The target is an LprI family lysozyme inhibitor from Xanthomonas, possibly a single domain of the full protein.

Target sequence: MDLATTAQSNACWTKEVAQSQAHLNDYLQAARTRALTDFGLSADAFDAAQAAWRTYSERQCGNVRVLWGTASVALAKAASCRVDLNDQRSHDLWKSYLTYADRTPSIMPEPALRSGK

Its site is helical, running from Thr6 to Ala22 and taking in Glu58, Cys61, Arg65, Leu75, Ala78, Ala79 and Arg82. The binder is a 68-residue miniprotein that the model initially cannot place with confidence.

Starting binder: MSELERRVIEILGDLAEEFPGSDYFERLREAIESGSSEEVEEFLEKVRNMSDEELEEELMEAFLEDFL

Every structure and outcome here is computed, and none is measured. Each step alters the baseline, the best design so far.

## Step 1: positions 21 and 68

Changing the binder's glycine 21 to aspartate and leucine 68 to isoleucine raises predicted affinity. A defined pose appears, with Asp21, in a loop, against the target's Ala18 and Gln19, and the terminal Ile68 against its Arg65 and Ala78. This step cannot divide the credit between them. Both enter the baseline.

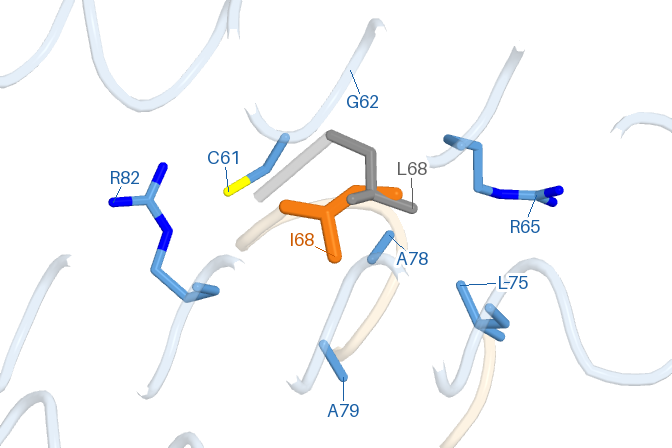
Leucine 68 to isoleucine near the target's Arg65 and Ala78, with the old side chain gray, the new one orange and target residues blue. These views use one predicted model apiece and draw its polar contacts as dashes; a bond that most other predictions lack is treated as absent in the text.

## Step 2: position 63

With phenylalanine 63 to tyrosine, the design ranks lower. In the baseline, this ring on the binder's fourth helix covers the target's Thr14, Val17 and Ala18, whereas the variant has no reliable placement. That largely nonpolar patch probably offers the added hydroxyl too little room or no partner.

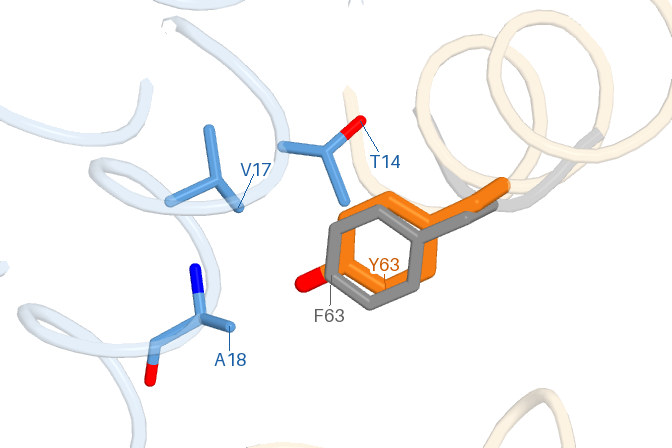
Phenylalanine 63 to tyrosine, with the target's Thr14, Val17 and Ala18.

## Step 3: position 25

Substituting phenylalanine 25 to methionine brings a large predicted loss. Phe25 reaches from the binder's second helix to the target's Thr14, and without it the docking becomes uncertain. Methionine is also hydrophobic, so the ring's flat, rigid shape seems to matter, whether at the interface or in supporting the binder's fold.

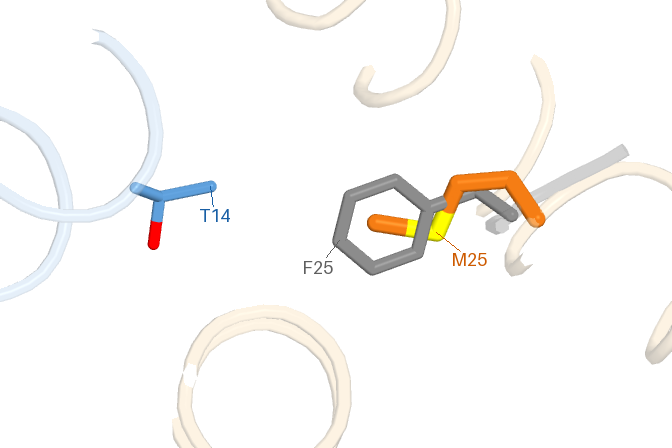
Phenylalanine 25 to methionine, overlaid on the earlier pose, beside the target's Thr14.

## Step 4: positions 19 and 66

Phenylalanine 19 to leucine, together with aspartate 66 to histidine, sends predicted affinity sharply down. The binder's Phe19 lies in a loop against the target's Ala11, Thr14 and Lys15, while Asp66 has no lasting contact. The variant no longer docks convincingly. Losing the broad ring is the likelier cause, though the histidine may contribute.

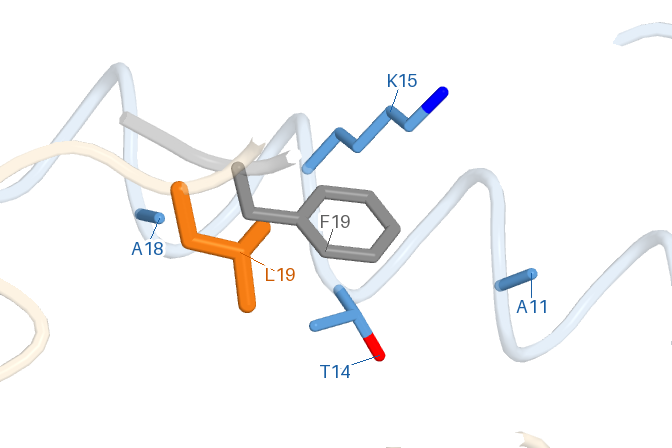
Phenylalanine 19 to leucine, with the target's Ala11, Thr14, Lys15 and Ala18.

## Step 5: positions 21 and 61

The pairing of aspartate 21 to tryptophan and glutamate 61 to leucine underperforms badly in silico. In the baseline, Asp21 meets the target's Ala18 and Gln19, and Glu61, on the binder's fourth helix, hydrogen-bonds to the target's Asn10 and touches Leu75. No dependable pose survives. Tryptophan may be too bulky for its spot, but the two effects cannot be separated.

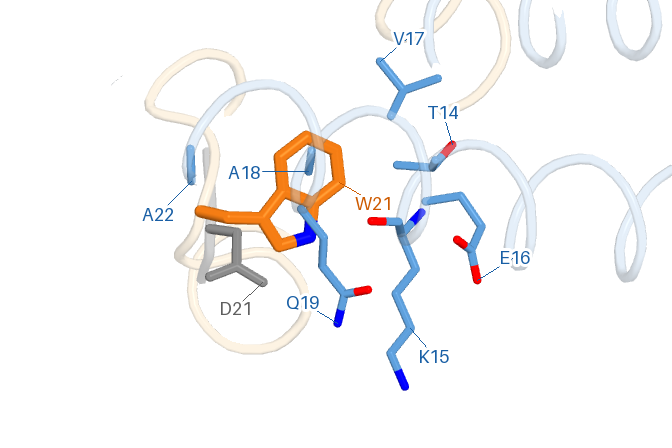
Aspartate 21 to tryptophan, overlaid on the earlier pose, near the target's Ala18, Gln19 and Ala22.

## Step 6: position 64

For leucine 64 to tyrosine, the predicted effect is strongly negative. The binder's Leu64 nestles among the target's Asn10, Trp13, Val17 and Leu75, bridging two helices. With tyrosine the model cannot settle on a pose, presumably because a longer, polar-tipped ring does not fit this mostly hydrophobic hollow.

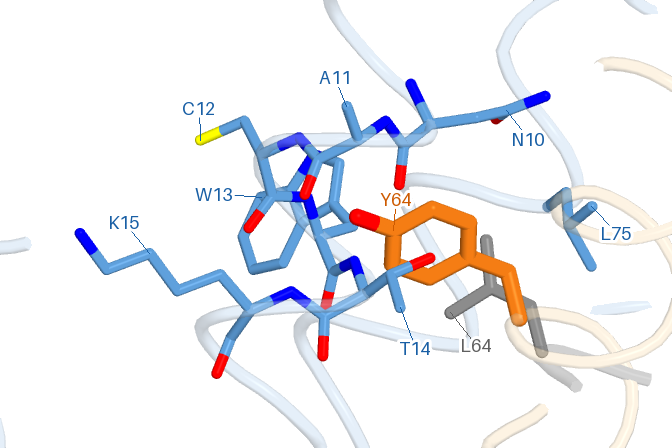
Leucine 64 to tyrosine, overlaid on the earlier pose, near the target's Asn10, Trp13 and Leu75.

## Step 7: positions 67 and 68

Phenylalanine 67 to valine with isoleucine 68 to leucine leaves predicted affinity about level. The binder's Phe67 rests on the target's Val17 and makes a backbone hydrogen bond to Arg82, while Ile68 touches Arg65 and Ala78. Neither replacement keeps a persistent contact, which suggests these side chains are dispensable. The baseline stands.

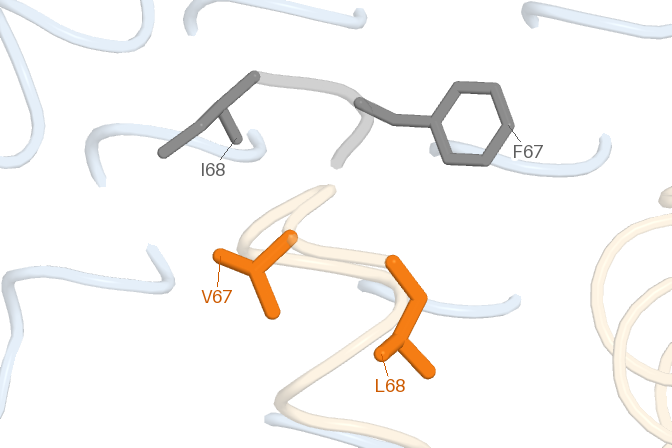
Phenylalanine 67 to valine and isoleucine 68 to leucine, with the old binder overlaid on the new pose and no target residue near enough to draw.

## Step 8: position 61

Glutamate 61 to valine yields a predicted gain. The binder gives up this residue's hydrogen bond to the target's Asn10 but keeps its contact with Leu75. A compact hydrocarbon plausibly suits that leucine better than a carboxylate, which is costly to pull out of water. Val61 is carried forward.

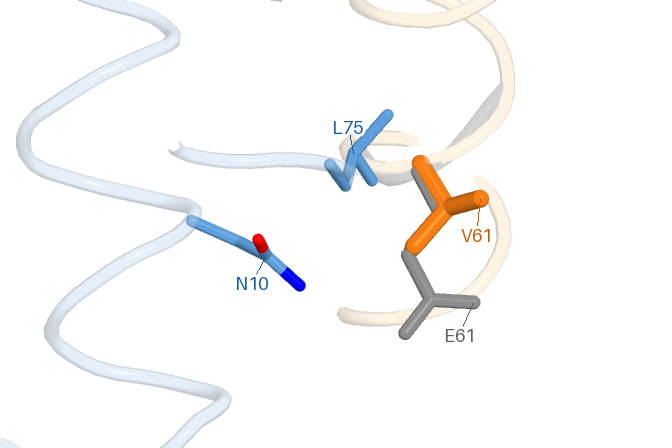
Glutamate 61 to valine, with the target's Asn10 and Leu75.

## Step 9: position 63

Phenylalanine 63 to tyrosine, now alongside Val61, ranks far lower. As before, a ring seated on the target's Thr14, Val17 and Ala18 gives way to an uncertain pose. A loss in both backgrounds strengthens the inference that this patch disfavors the hydroxyl.

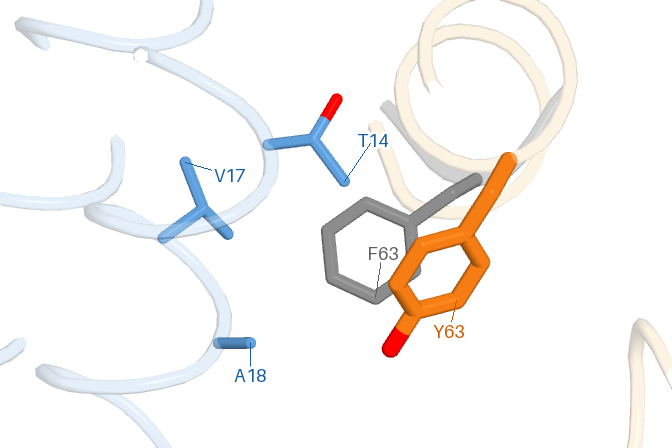
Phenylalanine 63 to tyrosine, beside the target's Thr14, Val17 and Ala18.

## Step 10: positions 22 and 67

Combining serine 22 to glycine with phenylalanine 67 to tyrosine makes predicted affinity fall steeply. The binder's Ser22 only grazes the target's Ala18, and glycine loses even that. Tyr67 retains the Val17 and Arg82 contacts and adds a hydrogen bond to the target's Gln21.

Elsewhere, the binder's Met60 gains packing and a backbone hydrogen bond with the target's Thr14, but Asp21 leaves Ala18 and Gln19, and Phe25 leaves Thr14. Glycine may loosen the loop, or tyrosine may shift the binder.

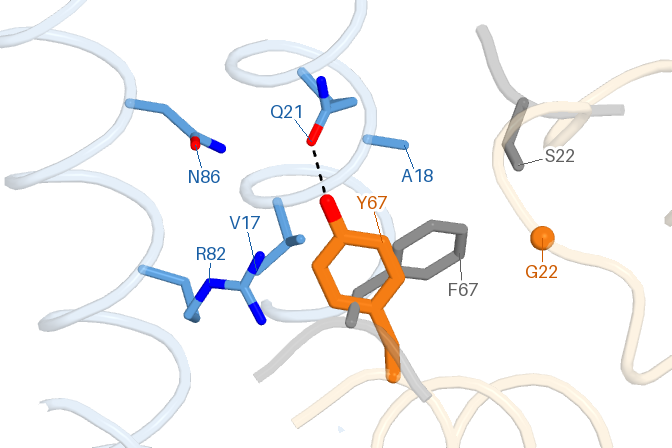
Phenylalanine 67 to tyrosine and serine 22 to glycine, with the target's Val17, Ala18, Gln21 and Arg82.

## Step 11: position 25

The substitution phenylalanine 25 to tyrosine produces a large predicted loss. The baseline ring touches the target's Thr14, while the variant cannot be positioned reliably. Since methionine also loses here, the position seems to need both a ring and a nonpolar tip.

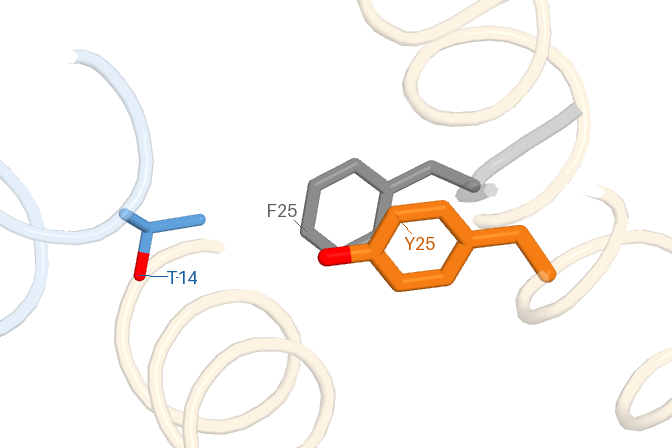
Phenylalanine 25 to tyrosine, with the target's Thr14.

## Step 12: position 21

Reverting aspartate 21 to glycine ranks much lower. The side chain that meets the target's Ala18 and Gln19 is gone, and the pose is again in doubt. This isolates one substitution from step 1 and shows that the baseline depends on it. Aspartate may both supply contact and restrain a loop that glycine leaves flexible.

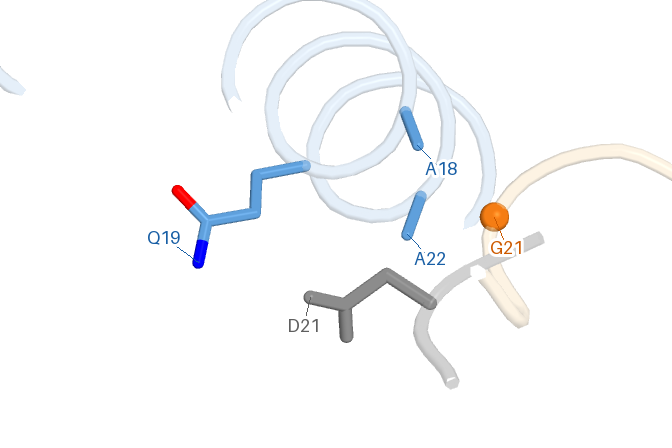
Aspartate 21 to glycine, with the target's Ala18, Gln19 and Ala22.

## Step 13: position 67

With phenylalanine 67 to alanine, predicted affinity rises. Contact with the target's Val17 disappears, but the backbone keeps its hydrogen bond to Arg82 and adds one to Arg54. The binder's Ile68 leaves the target's Arg65 and gains a backbone hydrogen bond to Arg82. Removing the ring apparently lets the main chain approach these arginines. Ala67 joins the baseline.

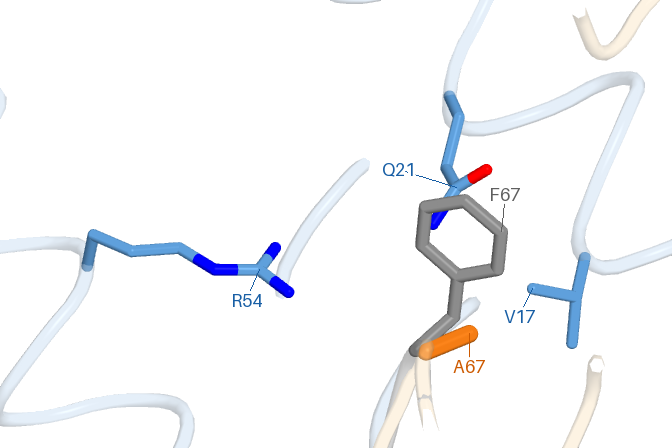
Phenylalanine 67 to alanine, with the target's Val17, Gln21 and Arg54.

## Step 14: position 67

The predicted effect of alanine 67 to glutamate is negative. Glu67 touches and hydrogen-bonds to the target's Gln21, and the binder's Ile68 picks up Ala79, but position 67 loses its backbone bonds to Arg54 and Arg82. That looks like a poor trade, even though an acid might seem attractive near arginines.

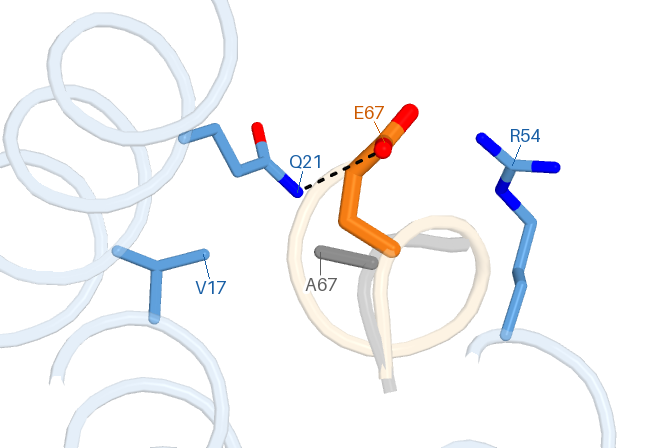
Alanine 67 to glutamate, with the target's Val17, Gln21 and Arg54.

## Step 15: position 57

The variant carrying glutamate 57 to asparagine outperforms the baseline in silico. Asn57, on the binder's fourth helix, preserves the contact with the target's Ala7 and the hydrogen bond to Asn10, though it no longer packs against the latter. The binder's Met60 now touches Asn10, and Phe19 regains Ala11. A shorter, neutral side chain may allow closer seating. Asn57 is kept.

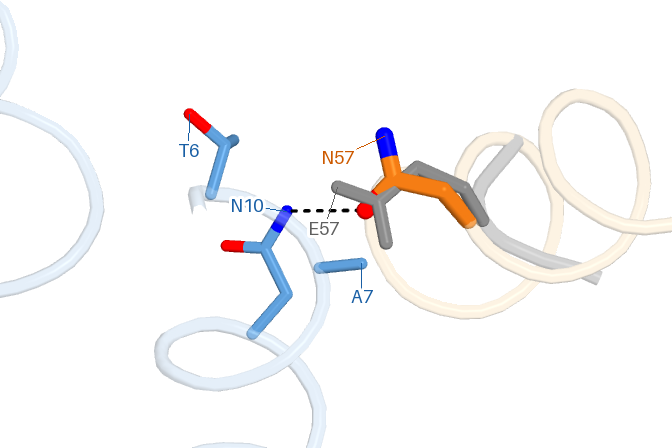
Glutamate 57 to asparagine, with the target's Thr6, Ala7 and Asn10.

## Step 16: position 60

Predicted affinity falls with methionine 60 to histidine. Both side chains lie against the target's Asn10 and Ala11, and histidine also reaches Thr14, but the binder's Phe19 loses Ala11. The rigid, polar ring probably fits less well than flexible methionine and displaces its neighbor.

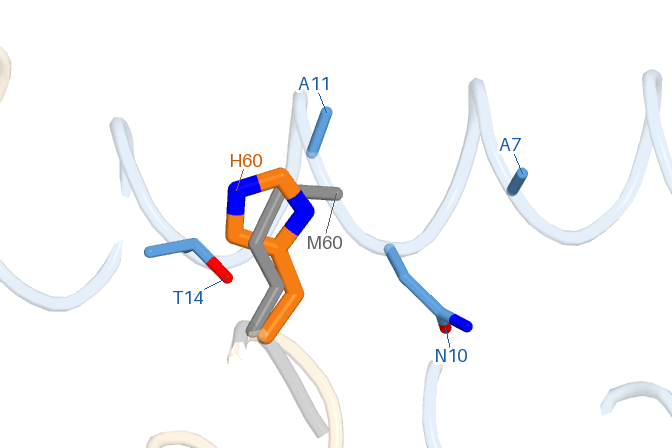
Methionine 60 to histidine, with the target's Ala7, Asn10, Ala11 and Thr14.

## What this target wants

The best design comes from step 15 and carries Asp21, Asn57, Val61, Ala67 and Ile68. It ranks far above the start, with a confidently predicted interface.

Final binder: MSELERRVIEILGDLAEEFPDSDYFERLREAIESGSSEEVEEFLEKVRNMSDEELENELMVAFLEDAI

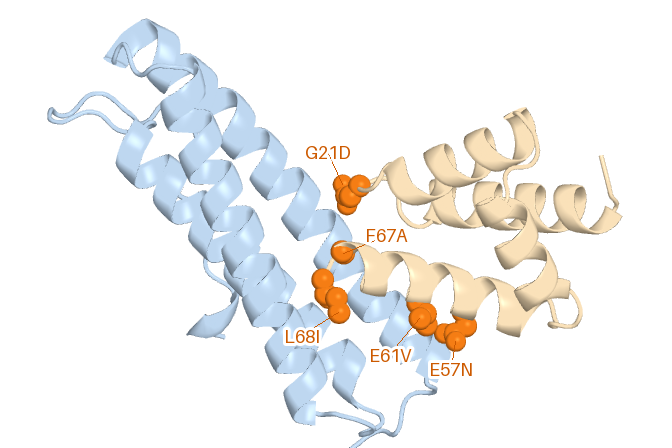
The final complex, with the target pale blue, the binder pale orange and side chains that differ from the start as orange spheres.

The predictions favor a nonpolar core on the binder: phenylalanines at 19, 25 and 63 around the target's Thr14, and Leu64 between Trp13, Val17 and Leu75. The evidence for Phe19 comes only from a paired substitution. Beside this core, they favor flexible Met60 over the target's Asn10 and Ala11, and compact Val61 against Leu75.

At the edges, they favor the binder's Asp21 against the target's Ala18, Gln19 and Ala22, and Asn57 hydrogen-bonded to Asn10. Alanine does best at 67, where its backbone and that of Ile68 bond to the target's Arg82, while the identity of residue 68 seems less important. The binder's Glu65 forms a salt bridge with the target's Arg65 and touches Leu75, but is never varied.

The predictions disfavor tyrosine at 25, 63 or 64, methionine at 25, glycine at 21, histidine at 60 and glutamate at 67. An added side-chain hydrogen bond is no guarantee of a predicted gain, and the single substitutions that help all shorten a side chain around an intact hydrophobic core.